The antibody Fv covered a patch of a bacterial HTH luxR-type domain-containing protein made up of a loop and neighbouring helices, where hydrophobic side chains lay among charged ones, many of them arginines.

Target sequence: MKRKRSKRKVVREDRPKLLSRRESQVVELMGKGLSRAEISDRLGVSRKCVSVFIERARAKFHLKTALQLRHLAFRLEENRKMFLQ

Starting Fv: VH: DVQLQESGPSLVKPSQTLSLTCSVTGDSITSDYWSWIRKFPGNRLEYMGYVDTSGGTYYNPSLKSRISITRDTSKNQYYLDLNSVTTEDTATYYCANIGGDYWGQGTLVTVSA VL: DIVLTQSPATLSVTPGNSVSLSCRASQSVVFAVHWYQQKSHESPRLLIKYALLRDSGIPSRFRGRGRGTRFRLSINSVETEDFGMYFCQQVYDKPYTFGGGTKLEIK

Predicted starting complex, target first:
Amino acid sequence: MKRKRSKRKVVREDRPKLLSRRESQVVELMGKGLSRAEISDRLGVSRKCVSVFIERARAKFHLKTALQLRHLAFRLEENRKMFLQ
Amino acid sequence: DVQLQESGPSLVKPSQTLSLTCSVTGDSITSDYWSWIRKFPGNRLEYMGYVDTSGGTYYNPSLKSRISITRDTSKNQYYLDLNSVTTEDTATYYCANIGGDYWGQGTLVTVSA
Amino acid sequence: DIVLTQSPATLSVTPGNSVSLSCRASQSVVFAVHWYQQKSHESPRLLIKYALLRDSGIPSRFRGRGRGTRFRLSINSVETEDFGMYFCQQVYDKPYTFGGGTKLEIK
């Protein structure tokens, strides 16, 4: 369920697509609180590449903003931490 | 909504080519990636490959050069060809979108002399 | 190929009790694990995406957890319709391999 009228909101077209290996790595690091510069350094790729991966991951989750993606990334990271017993 | 249906022969002789069709309704096949997955006797699932939105393909290296996945956008269908089959290719074959939201009903293909 | 090992192979449970199914990957798949249910004579049904996210229409008694190489699917208060096979799939690196499955059966 999403929101907006007319051209932007078709629920069936919001099917999640798969993240690439690099996109998954970027989302993980976002969930750990790393900045784009820190992700760039950690993965050994340019900041431009990190921005492209963020944009693609955002789109694949059908999110409107990178902030929403970072929020999702935090949820995924926190869920994982519950397993550290 | 989106529905997938496999069709093709249920019996194929060794050394022949297994050919299956997946008919997709409720969505355009150019709007997603479309996979073939098979389930062997004993419940083992194998990811075979996909065709992407531009007609590009990915094939599992385990199938080497035996596999071909193609599509016909005018019929909204995509296809599996698996060459040089053996009895080890006996399985239930599924078509599915890459995210796994939609699956066909599956079709059992037996490879037997 | 990334190997997924599911355990136990079979899990017998009385309806109303809770269970947890394990999926272990041979190398890190970050969070990229999907879970499926497959009942007899049916196609796989997507339950959980990316370790955590329930697919549309999946009851809240199904919960996914995990990171890296260890993942779990929990079913709180198992219902009679829940019996069947459960598969994990990693969607991190191609080929997108599946686990061997866990059969959930009535005790």

Every structure and every change in binding described here was computed, and none was measured. Numbering ran sequentially along each chain. Binder residues are marked VH or VL, and unmarked residues belong to the target. Each candidate was compared with the parent, the best design up to that point.

The first candidate changed F to L at position 31 of VL, in CDR-L1, where the phenylalanine lay against L19, V27, E28 and L76. It was predicted to bind much more weakly and could not be placed reliably on the target. Leucine may have been too small to span this largely hydrophobic patch.

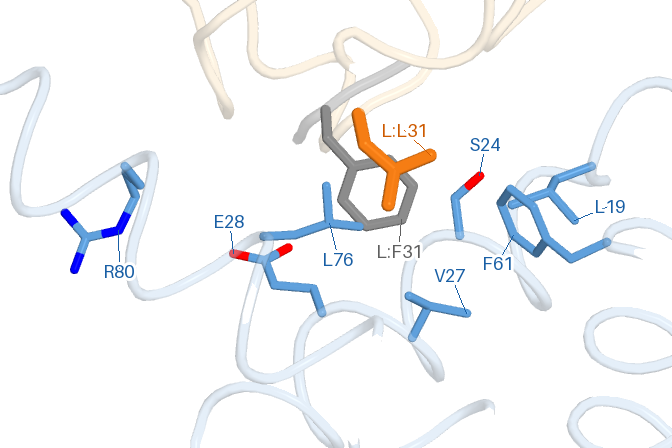
F to L at VL position 31, near L19, V27, E28 and L76, with the old side chain gray, the new one orange and target residues blue. Each close-up shows one of several predicted models, with close polar atoms joined by dashes; the text follows the consensus of the predictions, so the two can differ.

In CDR-H3, G to L at position 99 of VH replaced a glycine that only grazed P16 and L18. Predicted binding was essentially unchanged. The leucine rested against P16, so there appeared to be room for a side chain but little reward, and the parent was kept.

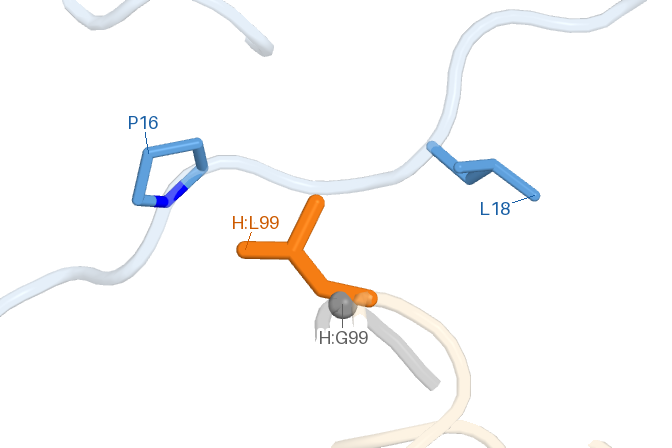
G to L at VH position 99, beside P16 and L18.

D to S at position 52 of VH removed a CDR-H2 aspartate that had no lasting contact with the target. This candidate was predicted to bind more tightly and became the parent. The serine made no lasting contact either, which left the gain unexplained.

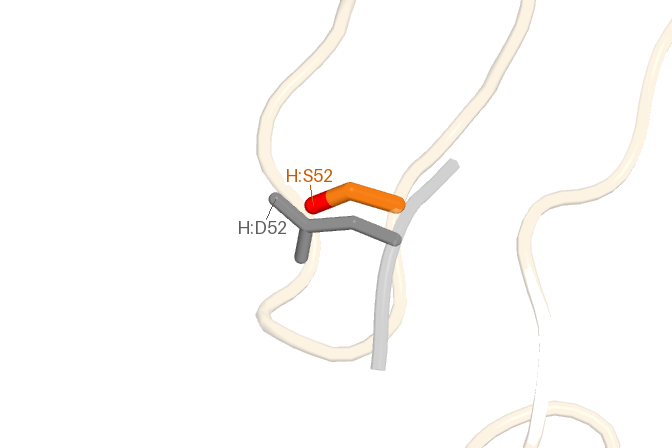
D to S at VH position 52, with no target residue near enough to draw.

Three VL substitutions came together: A to H at position 32, A to V at position 51 and L to F at position 52. VL A32 had no regular partner, VL A51 brushed N79, and VL L52 lay against R75 and L76. The set was predicted to weaken binding and was dropped. The histidine touched L19 and hydrogen-bonded to S24, the valine still brushed N79, and the phenylalanine added L72 and N79. However, VL V30 lost E28, and VL Y92 lost S24 and its hydrogen bond to Q25. The added bulk may have displaced these residues, though no single substitution could be blamed.

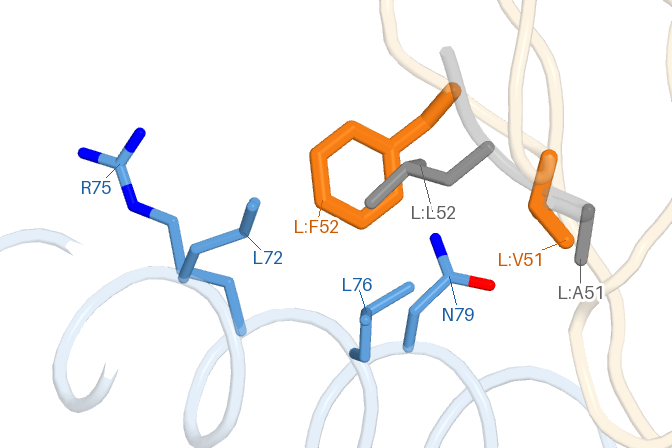
L to F at VL position 52 and A to V at VL position 51, with L72, R75, L76 and N79.

A to V at position 51 of VL was then tested alone, at the CDR-L2 alanine that skimmed N79. The candidate was predicted to bind about as tightly as the parent, which stayed. The valine only skimmed L76, suggesting a peripheral site. Salt bridges to R15 from VH D101 and VL D55 appeared, as did a hydrogen bond from VL K49 to the P16 backbone, without evident benefit.

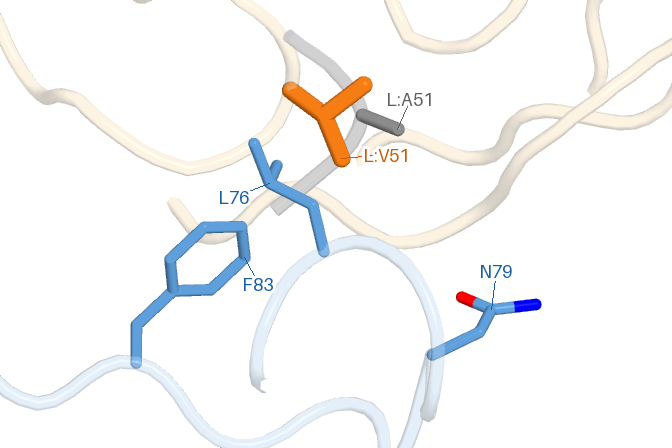
A to V at VL position 51, near L76, N79 and F83.

F to L at position 31 of VL returned on the current parent, whose phenylalanine touched L19, S24, V27, E28 and L76. Much weaker binding was predicted. The leucine reached only V27 and L76, and a new contact between VL Y50 and L18 did not compensate. The broad ring seemed to connect surfaces that a shorter side chain could not.

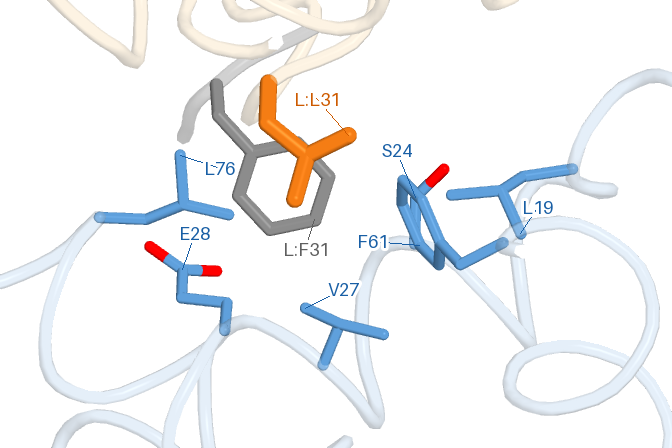
F to L at VL position 31, among L19, S24, V27, E28 and L76.

The next candidate combined D to Y at position 32 of VH with F to G at position 31 and Y to W at position 50 of VL. VH D32 had formed a salt bridge with R15, and VL F31 had covered the patch around V27. VL Y50 had touched L19 and F61 and hydrogen-bonded to the L19 backbone. The candidate was predicted to bind far more weakly, with no dependable binding geometry. Losing the VL F31 ring might have sufficed, so the other substitutions could not be judged.

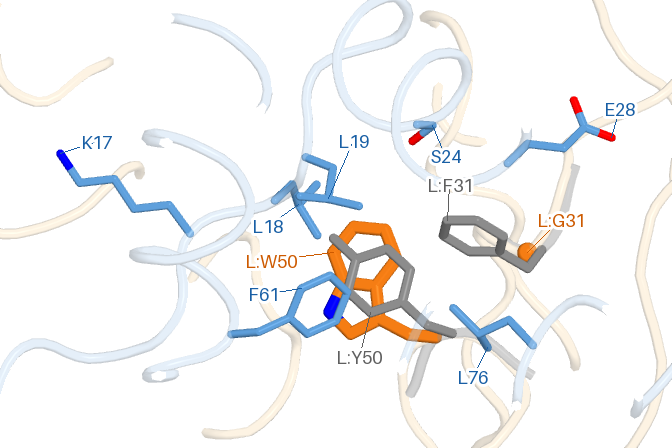
Y to W at VL position 50 and F to G at VL position 31, overlaid on the parent's pose near L19, E28, F61 and L76.

Y to N at position 102 of VH was joined by L to G at position 52 and Y to V at position 96 of VL. The original residues lay, respectively, against R15, against R75 and L76, and against L18. Together the changes were predicted to weaken binding, and none was kept. The asparagine only grazed R15, the glycine only grazed N79, and the valine lost L18. VL L53 gained L76 but lost F61, and the VL G66 backbone lost its hydrogen bond to N79. Shrinking all three side chains probably left less surface buried.

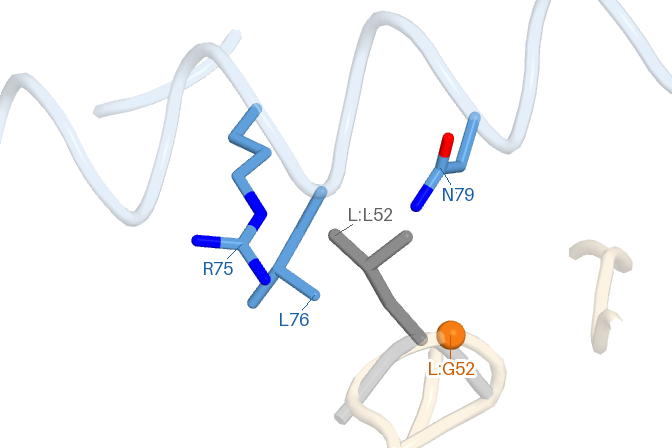
L to G at VL position 52, facing R75, L76 and N79.

F to N at position 31 of VL put a small amide in place of the ring that touched L19, S24, V27, E28 and L76. It was predicted to weaken binding sharply, and no trustworthy complex emerged. Like leucine and glycine, asparagine lacked the ring's reach, and its polarity probably suited the hydrophobic patch poorly.

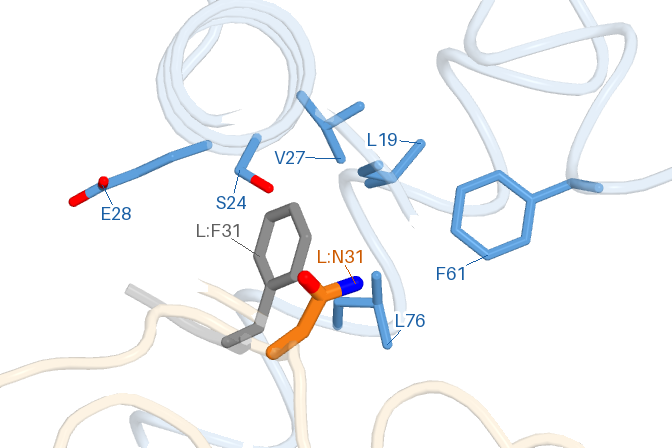
N in place of F at VL position 31, near L19, V27, E28 and L76.

Another candidate carried S to D at position 52 and Y to I at position 102 of VH, plus V to L at position 30 of VL. VH S52 had no lasting contact, VH Y102 lay against R15, and VL V30 touched E28. It was predicted to bind more tightly and became the parent. The restored aspartate stayed clear of the target, the isoleucine kept R15, and VH D101 gained P16. The longer leucine reached S24 and Q25 as well as E28. That wider coverage of the helix was a plausible cause, but the substitutions were not separated.

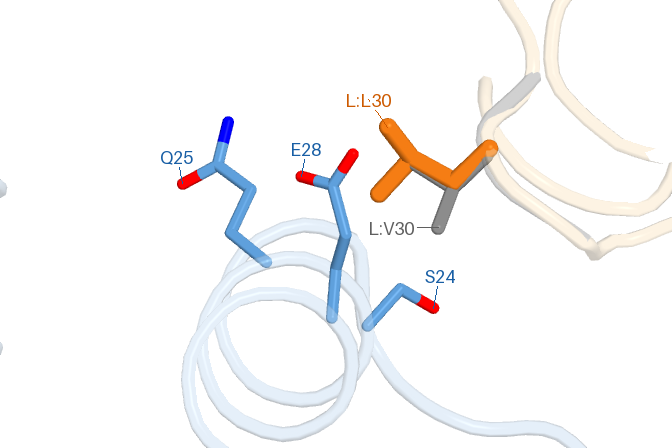
V to L at VL position 30, alongside S24, Q25 and E28.

On this parent, D to S at position 52 of VH was combined with A to H at position 32 and L to F at position 52 of VL. Of the old residues, only VL L52 consistently touched the target, at R75, L76 and N79. The candidate was predicted to bind much more weakly. The serine remained out of contact, the histidine hydrogen-bonded to S24, the phenylalanine added L72, and the VL G64 backbone bonded to N79. Yet VH D27 and VH D32 lost their salt bridges to R15, and VH D101 lost P16. Extra bulk on VL may have tilted VH away from the target's loop.

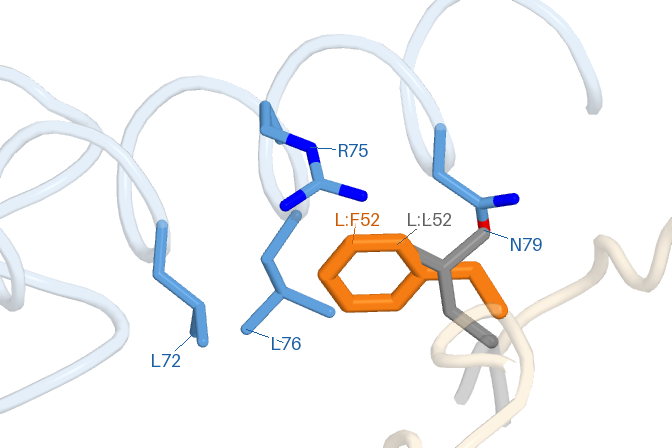
L to F at VL position 52, with L72, R75, L76 and N79.

A to H at position 32 of VL was next made alone, replacing the CDR-L1 alanine that had no regular partner. A large weakening of binding was predicted. The histidine touched L19 and hydrogen-bonded to S24, and VL Y50 bonded to the K17 backbone. Meanwhile VL L30 lost S24 and Q25, and VL F31 lost S24. The histidine seemed to gain its contacts by crowding its neighbours off the helix.

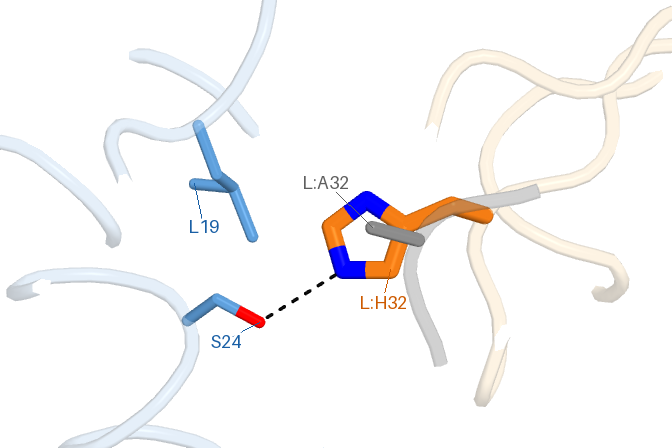
A to H at VL position 32, next to L19 and S24.

L to F at position 52 of VL was also isolated, at the leucine lying against R75, L76 and N79. This candidate was predicted to bind far more weakly. The phenylalanine touched the same residues, so the contacts did not explain the loss. A rigid ring may have fitted this helix face less well.

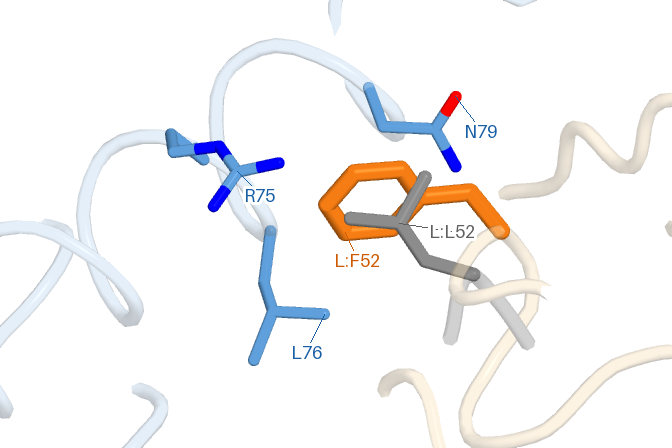
L to F at VL position 52, against R75, L76 and N79.

L to W at position 52 of VL placed a larger ring where the leucine met R75, L76 and N79. It was predicted to weaken binding greatly. The tryptophan kept those partners, while VH D101 lost P16. Taken with the phenylalanine and glycine candidates, this suggested a site suited to a medium aliphatic side chain.

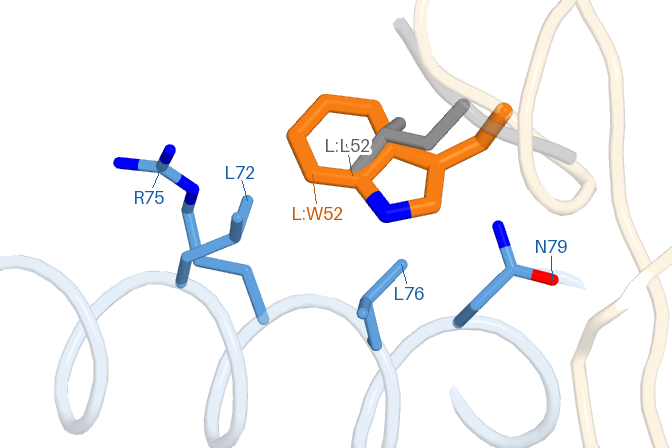
L to W at VL position 52, with L72, R75, L76 and N79.

G to N at position 26 and D to K at position 32 of VH were combined with D to S at position 93 of VL. VH G26 had no lasting contact, VH D32 formed a salt bridge with R15, and VL D93 lay against R21. The candidate was predicted to bind much more weakly, and its position on the target was uncertain. A lysine facing R15 could have turned attraction into repulsion, although its share of the loss was unknown.

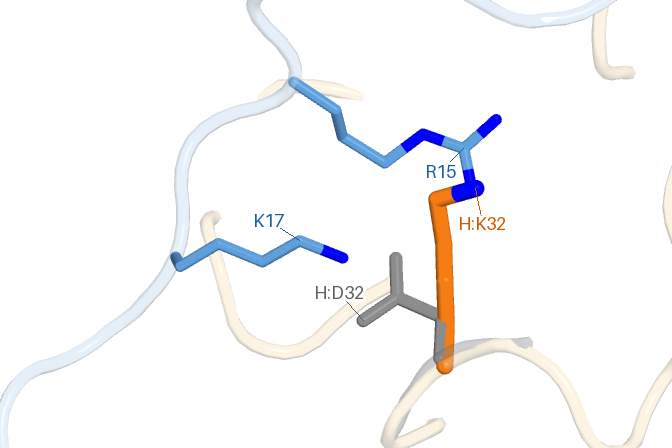
D to K at VH position 32, overlaid on the parent's pose near R15 and K17.

The best design differed from the start only by Y to I at position 102 of VH and V to L at position 30 of VL. It was predicted to bind much more tightly than the starting Fv, with a confidently modelled interface.

Final Fv: VH: DVQLQESGPSLVKPSQTLSLTCSVTGDSITSDYWSWIRKFPGNRLEYMGYVDTSGGTYYNPSLKSRISITRDTSKNQYYLDLNSVTTEDTATYYCANIGGDIWGQGTLVTVSA VL: DIVLTQSPATLSVTPGNSVSLSCRASQSVLFAVHWYQQKSHESPRLLIKYALLRDSGIPSRFRGRGRGTRFRLSINSVETEDFGMYFCQQVYDKPYTFGGGTKLEIK

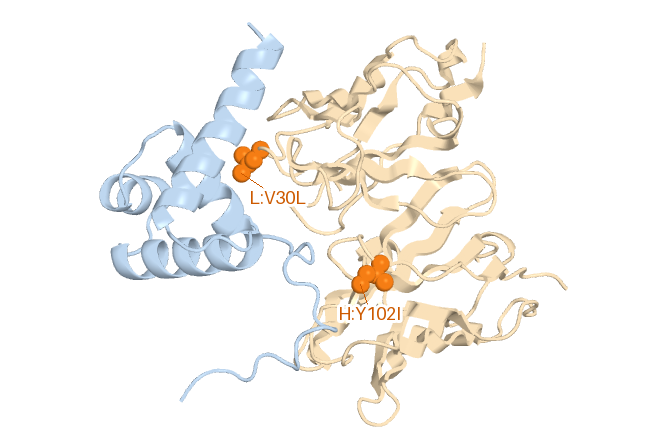
The whole final complex, with the target pale blue, the binder pale orange and side chains differing from the start as orange spheres.

For this target, the predictions most clearly favored phenylalanine at VL 31, spanning L19, V27 and L76, with a small residue at VL 32 and leucine at VL 52 against R75, L76 and N79. With less direct support, they favored leucine at VL 30 along S24, Q25 and E28, and isoleucine at VH 102 against R15. The best model also kept aspartates at VH 27 and VH 32 paired with R15, and tyrosines at VL 50, VL 92 and VL 96 against L19, Q25 and L18, respectively. The predictions argued against smaller or polar residues at VL 31, histidine at VL 32, aromatic rings at VL 52 and, tentatively, positive charge facing R15. Added contacts were a poor guide when they came at the expense of existing ones.